# A nanobody against pseudouridine-5-phosphate glycosidase

A loop phenylalanine, with a tryptophan beside it and helices nearby, is the most distinctive residue at this site on pseudouridine-5-phosphate glycosidase from Alphaproteobacteria. All structures and binding effects described here are computed, and none has been measured.

The target sequence: MTVVSAGAKAILDIKKTLEVLETKGVPVITYQSDTLPAFWSRDSGIPASLRADTPKQLAQHARMRTVLGGGTLIANPVPKKAEIPRLEMEIHIATALKDADKNGISAKAVTPYLLGRILELTQGKSLATNIALVANNAKLAAQIAVEDARL

The starting nanobody: QVQLQESGGGLVQAGGSLRLSCAAAGRTSSDFLIGWFRQAPGKEREFVGTMNRFNDRTYYADSVKGRFIISRDNAKNTVYLQMNSLKPEDTAVYYCAANEYDEEGGQFVVYWGQGTQVTVSS

Numbering is sequential along each chain and follows no antibody scheme. The nanobody's CDR3 meets that phenylalanine, target Phe39, while CDR2 lies along the target helix from Pro112 to Glu120. The framework touches target Gly124, Leu127 and Ile131, and forms a salt bridge to Lys81. Each mutant is built on and compared with the working design, meaning the best so far.

## CDR3 around the Phe39 loop

The first mutant combines Gly106Trp and Val110Ala. Gly106 only grazes target Val3, Ser5 and Phe39, whereas Val110 rests against target Ile131 and Val134. The pair is predicted to be deleterious and is dropped. The mutant cannot be placed reliably on the target, so there are no contacts to explain why.

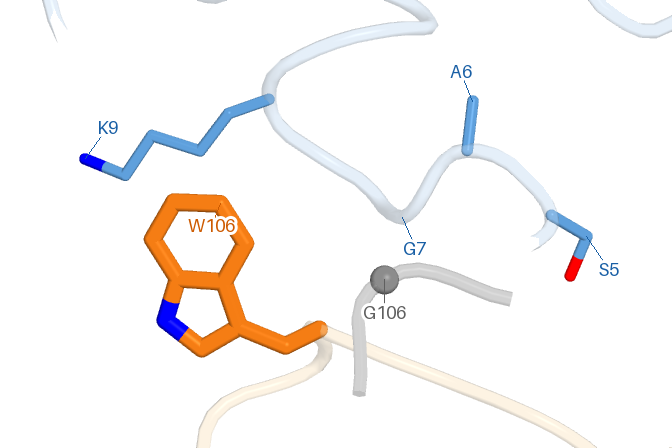
Gly106Trp near target Ser5, Ala6, Gly7 and Lys9, with the old residue gray, the new one orange and the target blue. Dashes in these pictures mark polar contacts in a single prediction; the text counts only contacts that most of the models share.

Asn99Leu and Tyr101Phe each remove a polar group. Asn99 contacts target Leu127 and hydrogen-bonds to Asn130. Tyr101 sits among target Ile11, Phe39 and Thr111 and hydrogen-bonds to the Gly7 backbone. Predicted binding is improved, and both swaps enter the working design. The new residues keep the packing without those hydrogen bonds. Elsewhere, binder Asp31, Phe47 and Thr50 gain contacts, while Tyr59 loses its bond to target Glu120. Perhaps the polar groups do not repay the cost of shedding water.

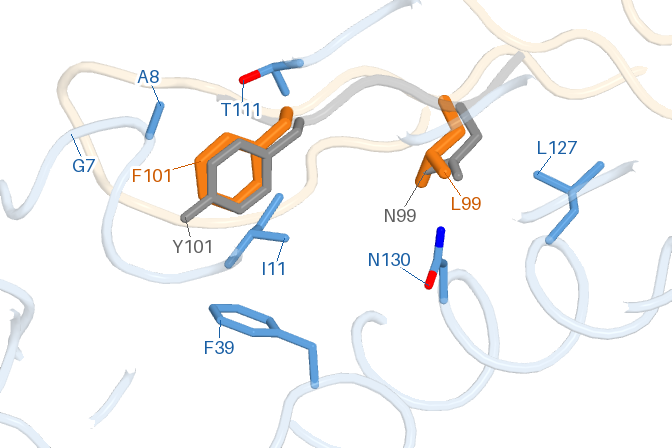
Tyr101Phe and Asn99Leu with target Ile11, Phe39, Thr111, Leu127 and Asn130.

Ser30Gly changes a CDR1 residue with no lasting target contact, and Leu99Asn reverts the leucine lying against target Leu127 and Asn130. This mutant is a poorer predicted binder. Asn99 regains its hydrogen bond, but binder Phe47 and Thr50 lose their contacts with target Ala128 and Leu127, respectively. Since Gly30 also stays off the target, a preference for leucine at 99 is the likelier explanation, though a more flexible CDR1 could contribute.

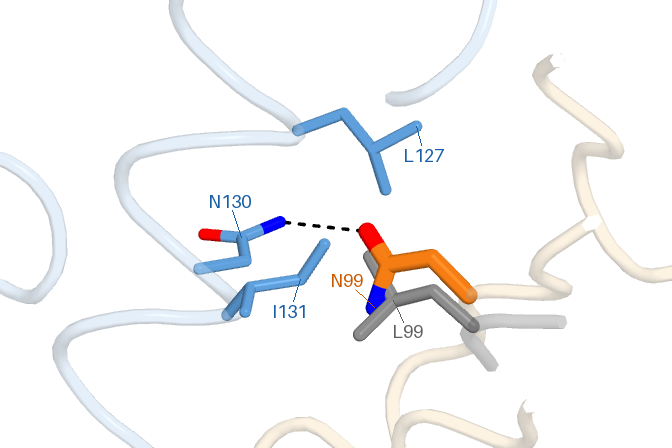
Leu99Asn beside target Leu127, Asn130 and Ile131.

Next, Phe101Asp replaces the ring between target Ile11, Phe39 and Thr111, and Gly105Phe enlarges a residue that brushes target Val3 and Ser5. Predicted binding is greatly reduced. Phe105 reaches target Val3, but Asp101 keeps only a faint contact with target Thr111, which also loses its hydrogen bond to binder Glu103. A short, charged side chain probably suits this largely hydrophobic patch poorly.

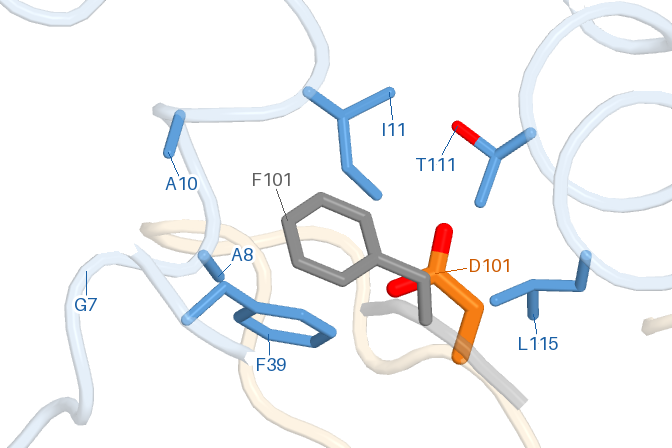
Phe101Asp among target Ile11, Phe39, Thr111 and Leu115.

## The Glu120 helix and the CDR3 contacts

Leu33Ile alters a CDR1 side chain lying on target Leu115 and Leu127, while Tyr59Gly removes the CDR2 ring covering target Glu120, Gln123 and Gly124. The mutant is predicted to bind much more weakly. Ile33 has no stable contact, Gly59 hardly reaches the target, and the nanobody shifts, breaking the salt bridge from its Glu44 to target Lys81. Lost packing at either position could be responsible.

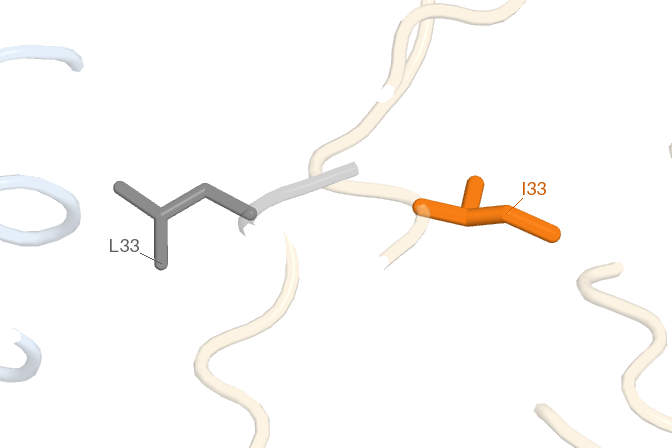
Leu33Ile, with the old binder laid onto the new pose and no target residue close enough to draw.

Tyr59Lys and Phe101Ile replace two rings at once, one over target Glu120, Gln123 and Gly124, the other against target Ile11, Phe39 and Thr111. Together they are predicted to be strongly deleterious, and no dependable pose emerges. A flat aromatic face may matter at either position or at both.

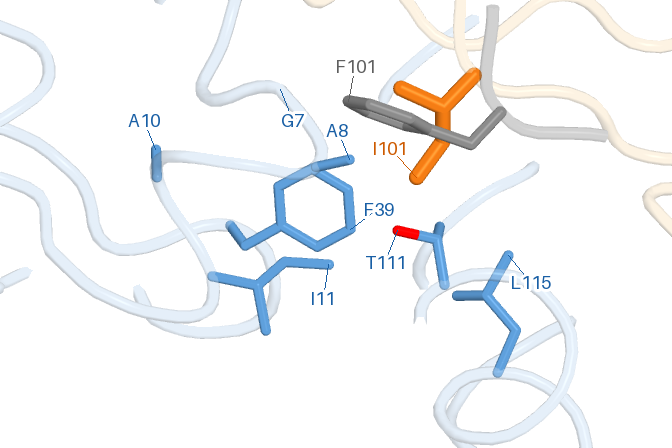
Phe101Ile with target Ala10, Ile11, Phe39 and Thr111.

Tyr59Phe takes only the hydroxyl from the ring over target Glu120, and Val110Ala trims the side chain against target Ile131 and Val134. The result is a better predicted binder and becomes the working design. Phe59 retains the tyrosine's packing, while Ala110 touches its partners only lightly. The hydroxyl, no longer bonded to the target glutamate, may be dispensable, but the contacts do not explain the gain or assign it to one swap.

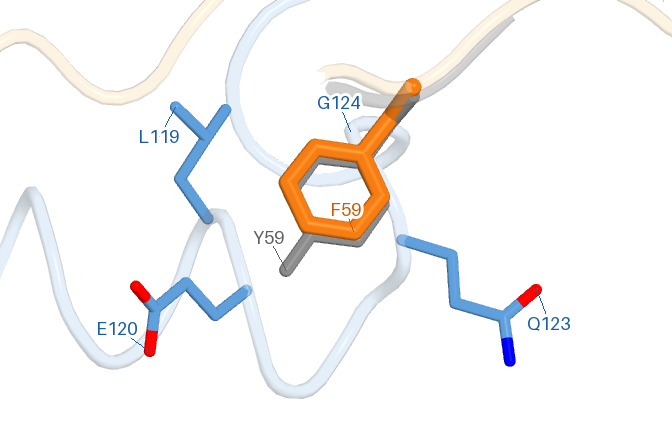
Tyr59Phe against target Leu119, Glu120, Gln123 and Gly124.

Phe59Glu puts an acid in place of that same ring, and Glu104Phe changes a residue that just skims target Ser5. Predicted binding is sharply reduced. Glu59 still meets target Gln123 and Gly124 but leaves Glu120, and Phe104 finds no steady partner. Repulsion between binder Glu59 and target Glu120 is a plausible cause, along with the missing ring.

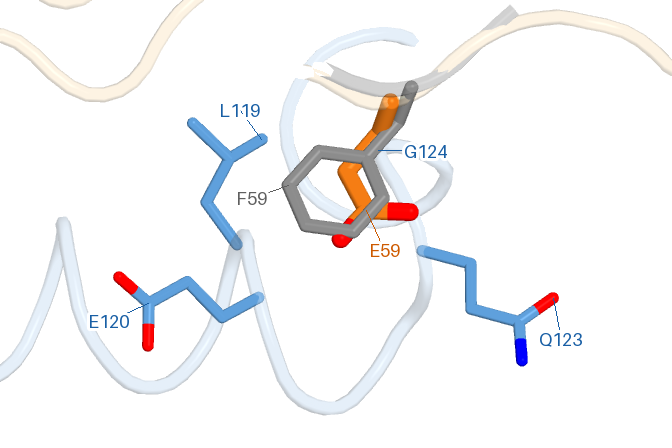
Phe59Glu beside target Leu119, Glu120, Gln123 and Gly124.

Phe54Tyr and Gly106Leu alter two marginal contacts: Phe54 now only brushes target Pro112, and Gly106 grazes target Val3 and Phe39. The combination is predicted to bind more weakly. Tyr54 settles on target Pro112 and Tyr113, while Leu106 loosely approaches target Ala10, Thr17, Leu21, Phe39 and Leu73. Binder Glu103 loses its hydrogen bond to target Thr111, which may outweigh the added contact.

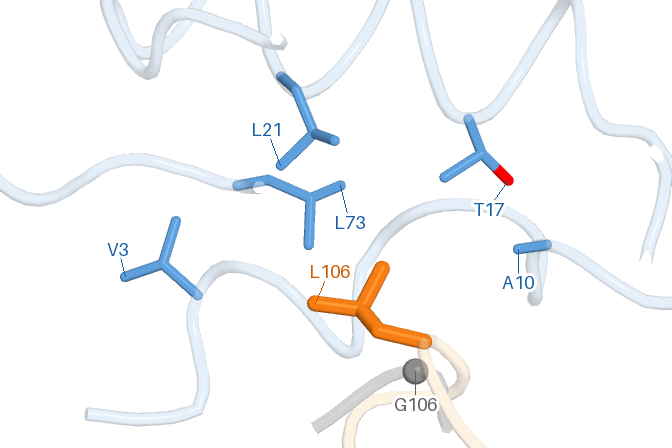
Gly106Leu near target Val3, Ala10, Thr17, Leu21 and Leu73.

With Phe59Leu and Phe101Ile, aliphatic side chains replace the rings on target Glu120 and Phe39, respectively. This is a far poorer predicted binder, with no reliable placement on the target. Hydrophobicity alone seems insufficient at one or both positions. Because Phe101Ile is shared with the earlier lysine mutant, it could account for both results.

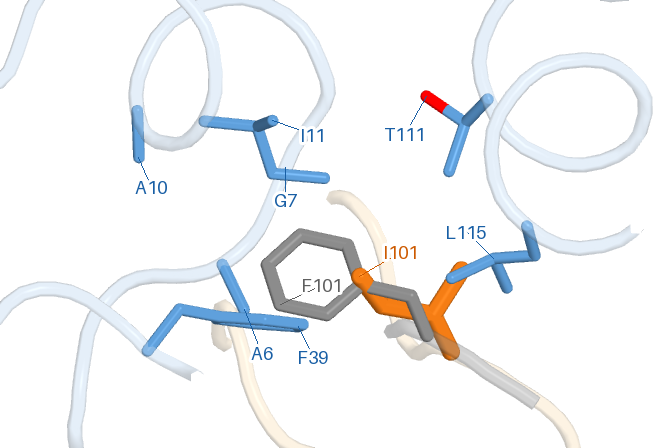
Phe101Ile with target Gly7, Ile11, Phe39, Thr111 and Leu115.

Arg57Lys changes the salt-bridge partner of target Glu120, and Phe59Thr shrinks the ring spanning target Glu120, Gln123 and Gly124. The swaps are predicted to be highly deleterious. Lys57 touches the glutamate without forming a salt bridge, and Thr59 reaches only target Gln123. Keeping the positive charge is apparently not enough when arginine's reach and the neighbouring ring both go.

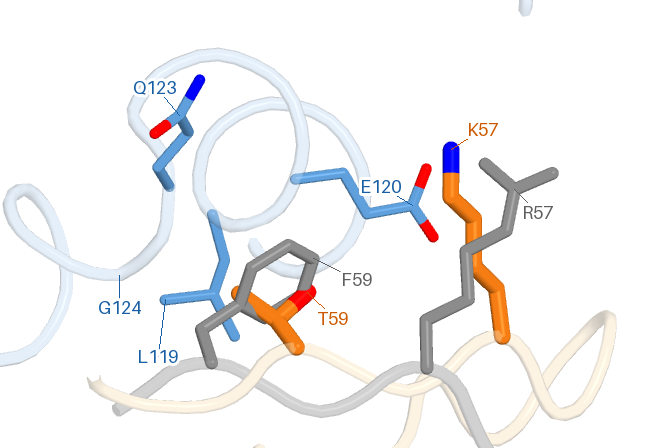
Phe59Thr and Arg57Lys around target Leu119, Glu120, Gln123 and Gly124.

## The tip of CDR3

Gly105Arg and Gly106Trp put large side chains on adjacent glycines. Both glycines lightly touch target Val3, and Gly106 also skims target Phe39. The mutant is predicted to bind more tightly, and both swaps are carried forward. Arg105 merely brushes target Leu73. Trp106 nestles among target Ala10, Ile14, Thr17, Phe39 and Leu73 and hydrogen-bonds to the Ala10 backbone, as suits a broad ring with an NH donor.

The tryptophan looks like the main contributor, but it is not tested alone. Trp106 and Ala110 together reduce predicted binding in the starting nanobody, so their value appears to depend on the surrounding sequence.

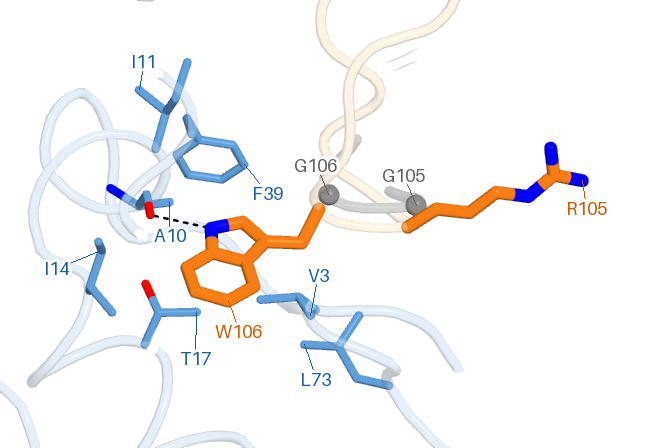
Gly106Trp and Gly105Arg with target Ala10, Ile14, Thr17, Phe39 and Leu73.

Asp31Ala and Glu103Thr remove two acids. Asp31 scarcely touches target Pro112, whereas Glu103 hydrogen-bonds to target Thr111. Predicted binding is much reduced. Neither replacement keeps a steady contact, and packing on target Ala128 and Val134 is lost elsewhere. Threonine is probably too short to make the glutamate's bond, although the swap at 31 may share the blame.

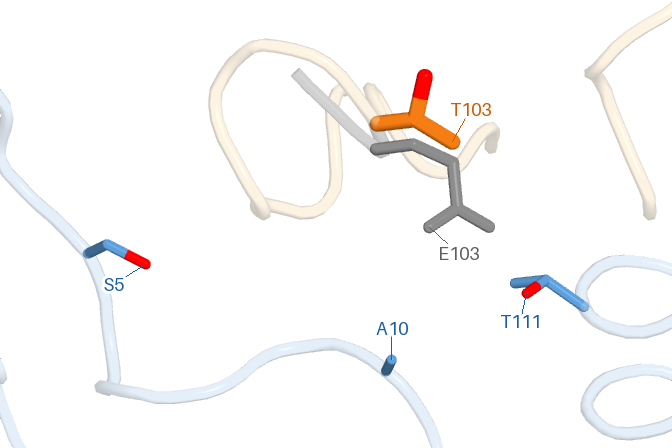
Glu103Thr near target Ser5, Ala10 and Thr111.

Trp106Tyr replaces the indole beside target Ala10 and Ile14, and Phe108Arg replaces a ring surrounded by target Ile11, Phe39, Trp40, Leu115 and Asn130. The pair is predicted to be deleterious. The nanobody adopts a different pose, in which Tyr106 takes over much of Phe108's site and bonds to the backbone of target Ala10 and Ile11. Arg108 is left grazing target Leu127. This suggests that the patch prefers a ring to a charge.

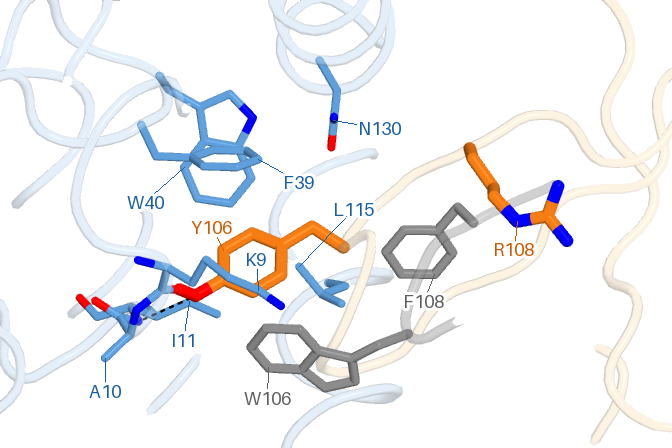
Trp106Tyr and Phe108Arg near target Ala10, Ile11, Phe39, Trp40 and Leu115, with the old binder laid onto the new pose.

## CDR2 along the helix

Asn52Ile comes with Phe54Ser. Asn52 hydrogen-bonds to target Glu120 and the Gly116 backbone, and Phe54 here lies on target Pro112 and Tyr113. Predicted binding is essentially unchanged, and the working design stays as it is. Ile52 leans on target Leu119 and Glu120, Ser54 has no lasting contact, and binder Glu103 gains a backbone hydrogen bond with target Ala6. The new contacts may roughly offset those lost.

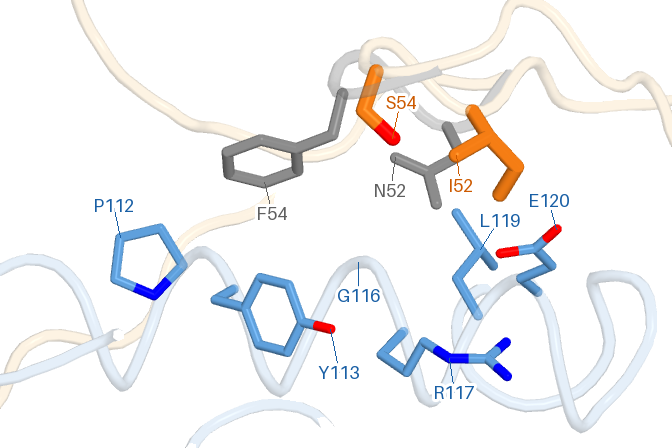
Asn52Ile and Phe54Ser along target Pro112, Tyr113, Gly116, Leu119 and Glu120.

## The whole interface

The best design carries Tyr59Phe, Asn99Leu, Tyr101Phe, Gly105Arg, Gly106Trp and Val110Ala. It is a far better predicted binder than the starting nanobody, and its interface is modelled with confidence.

Its sequence: QVQLQESGGGLVQAGGSLRLSCAAAGRTSSDFLIGWFRQAPGKEREFVGTMNRFNDRTFYADSVKGRFIISRDNAKNTVYLQMNSLKPEDTAVYYCAALEFDEERWQFVAYWGQGTQVTVSS

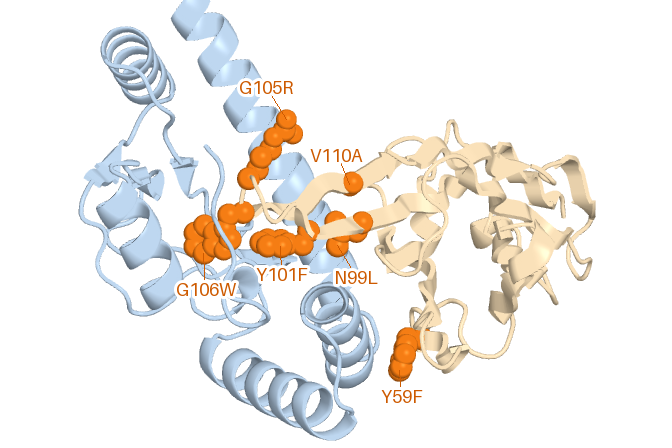
The final complex, with the target pale blue, the binder pale orange and side chains that differ from the start as orange spheres.

The predictions favor aromatic side chains around target Phe39: binder Phe101 and Phe108, joined in this sequence by Trp106 alongside Arg105. They also favor nonpolar packing on target Leu127 from binder Leu33 and Leu99, with framework Phe37 and Trp112 covering target Ile131. At target Glu120, the preferred arrangement is a salt bridge from binder Arg57 beside the ring of Phe59. Binder Glu103 supplies a long polar side chain that reaches target Thr111, while binder positions 52 and 54 tolerate at least one quite different pairing.

Since the swaps all come in pairs, individual preferences remain inferences. On that evidence, the predictions favor avoiding charge at binder positions 101 and 108, nonaromatic residues at 59 and 101, and shorter side chains at 57 and 103.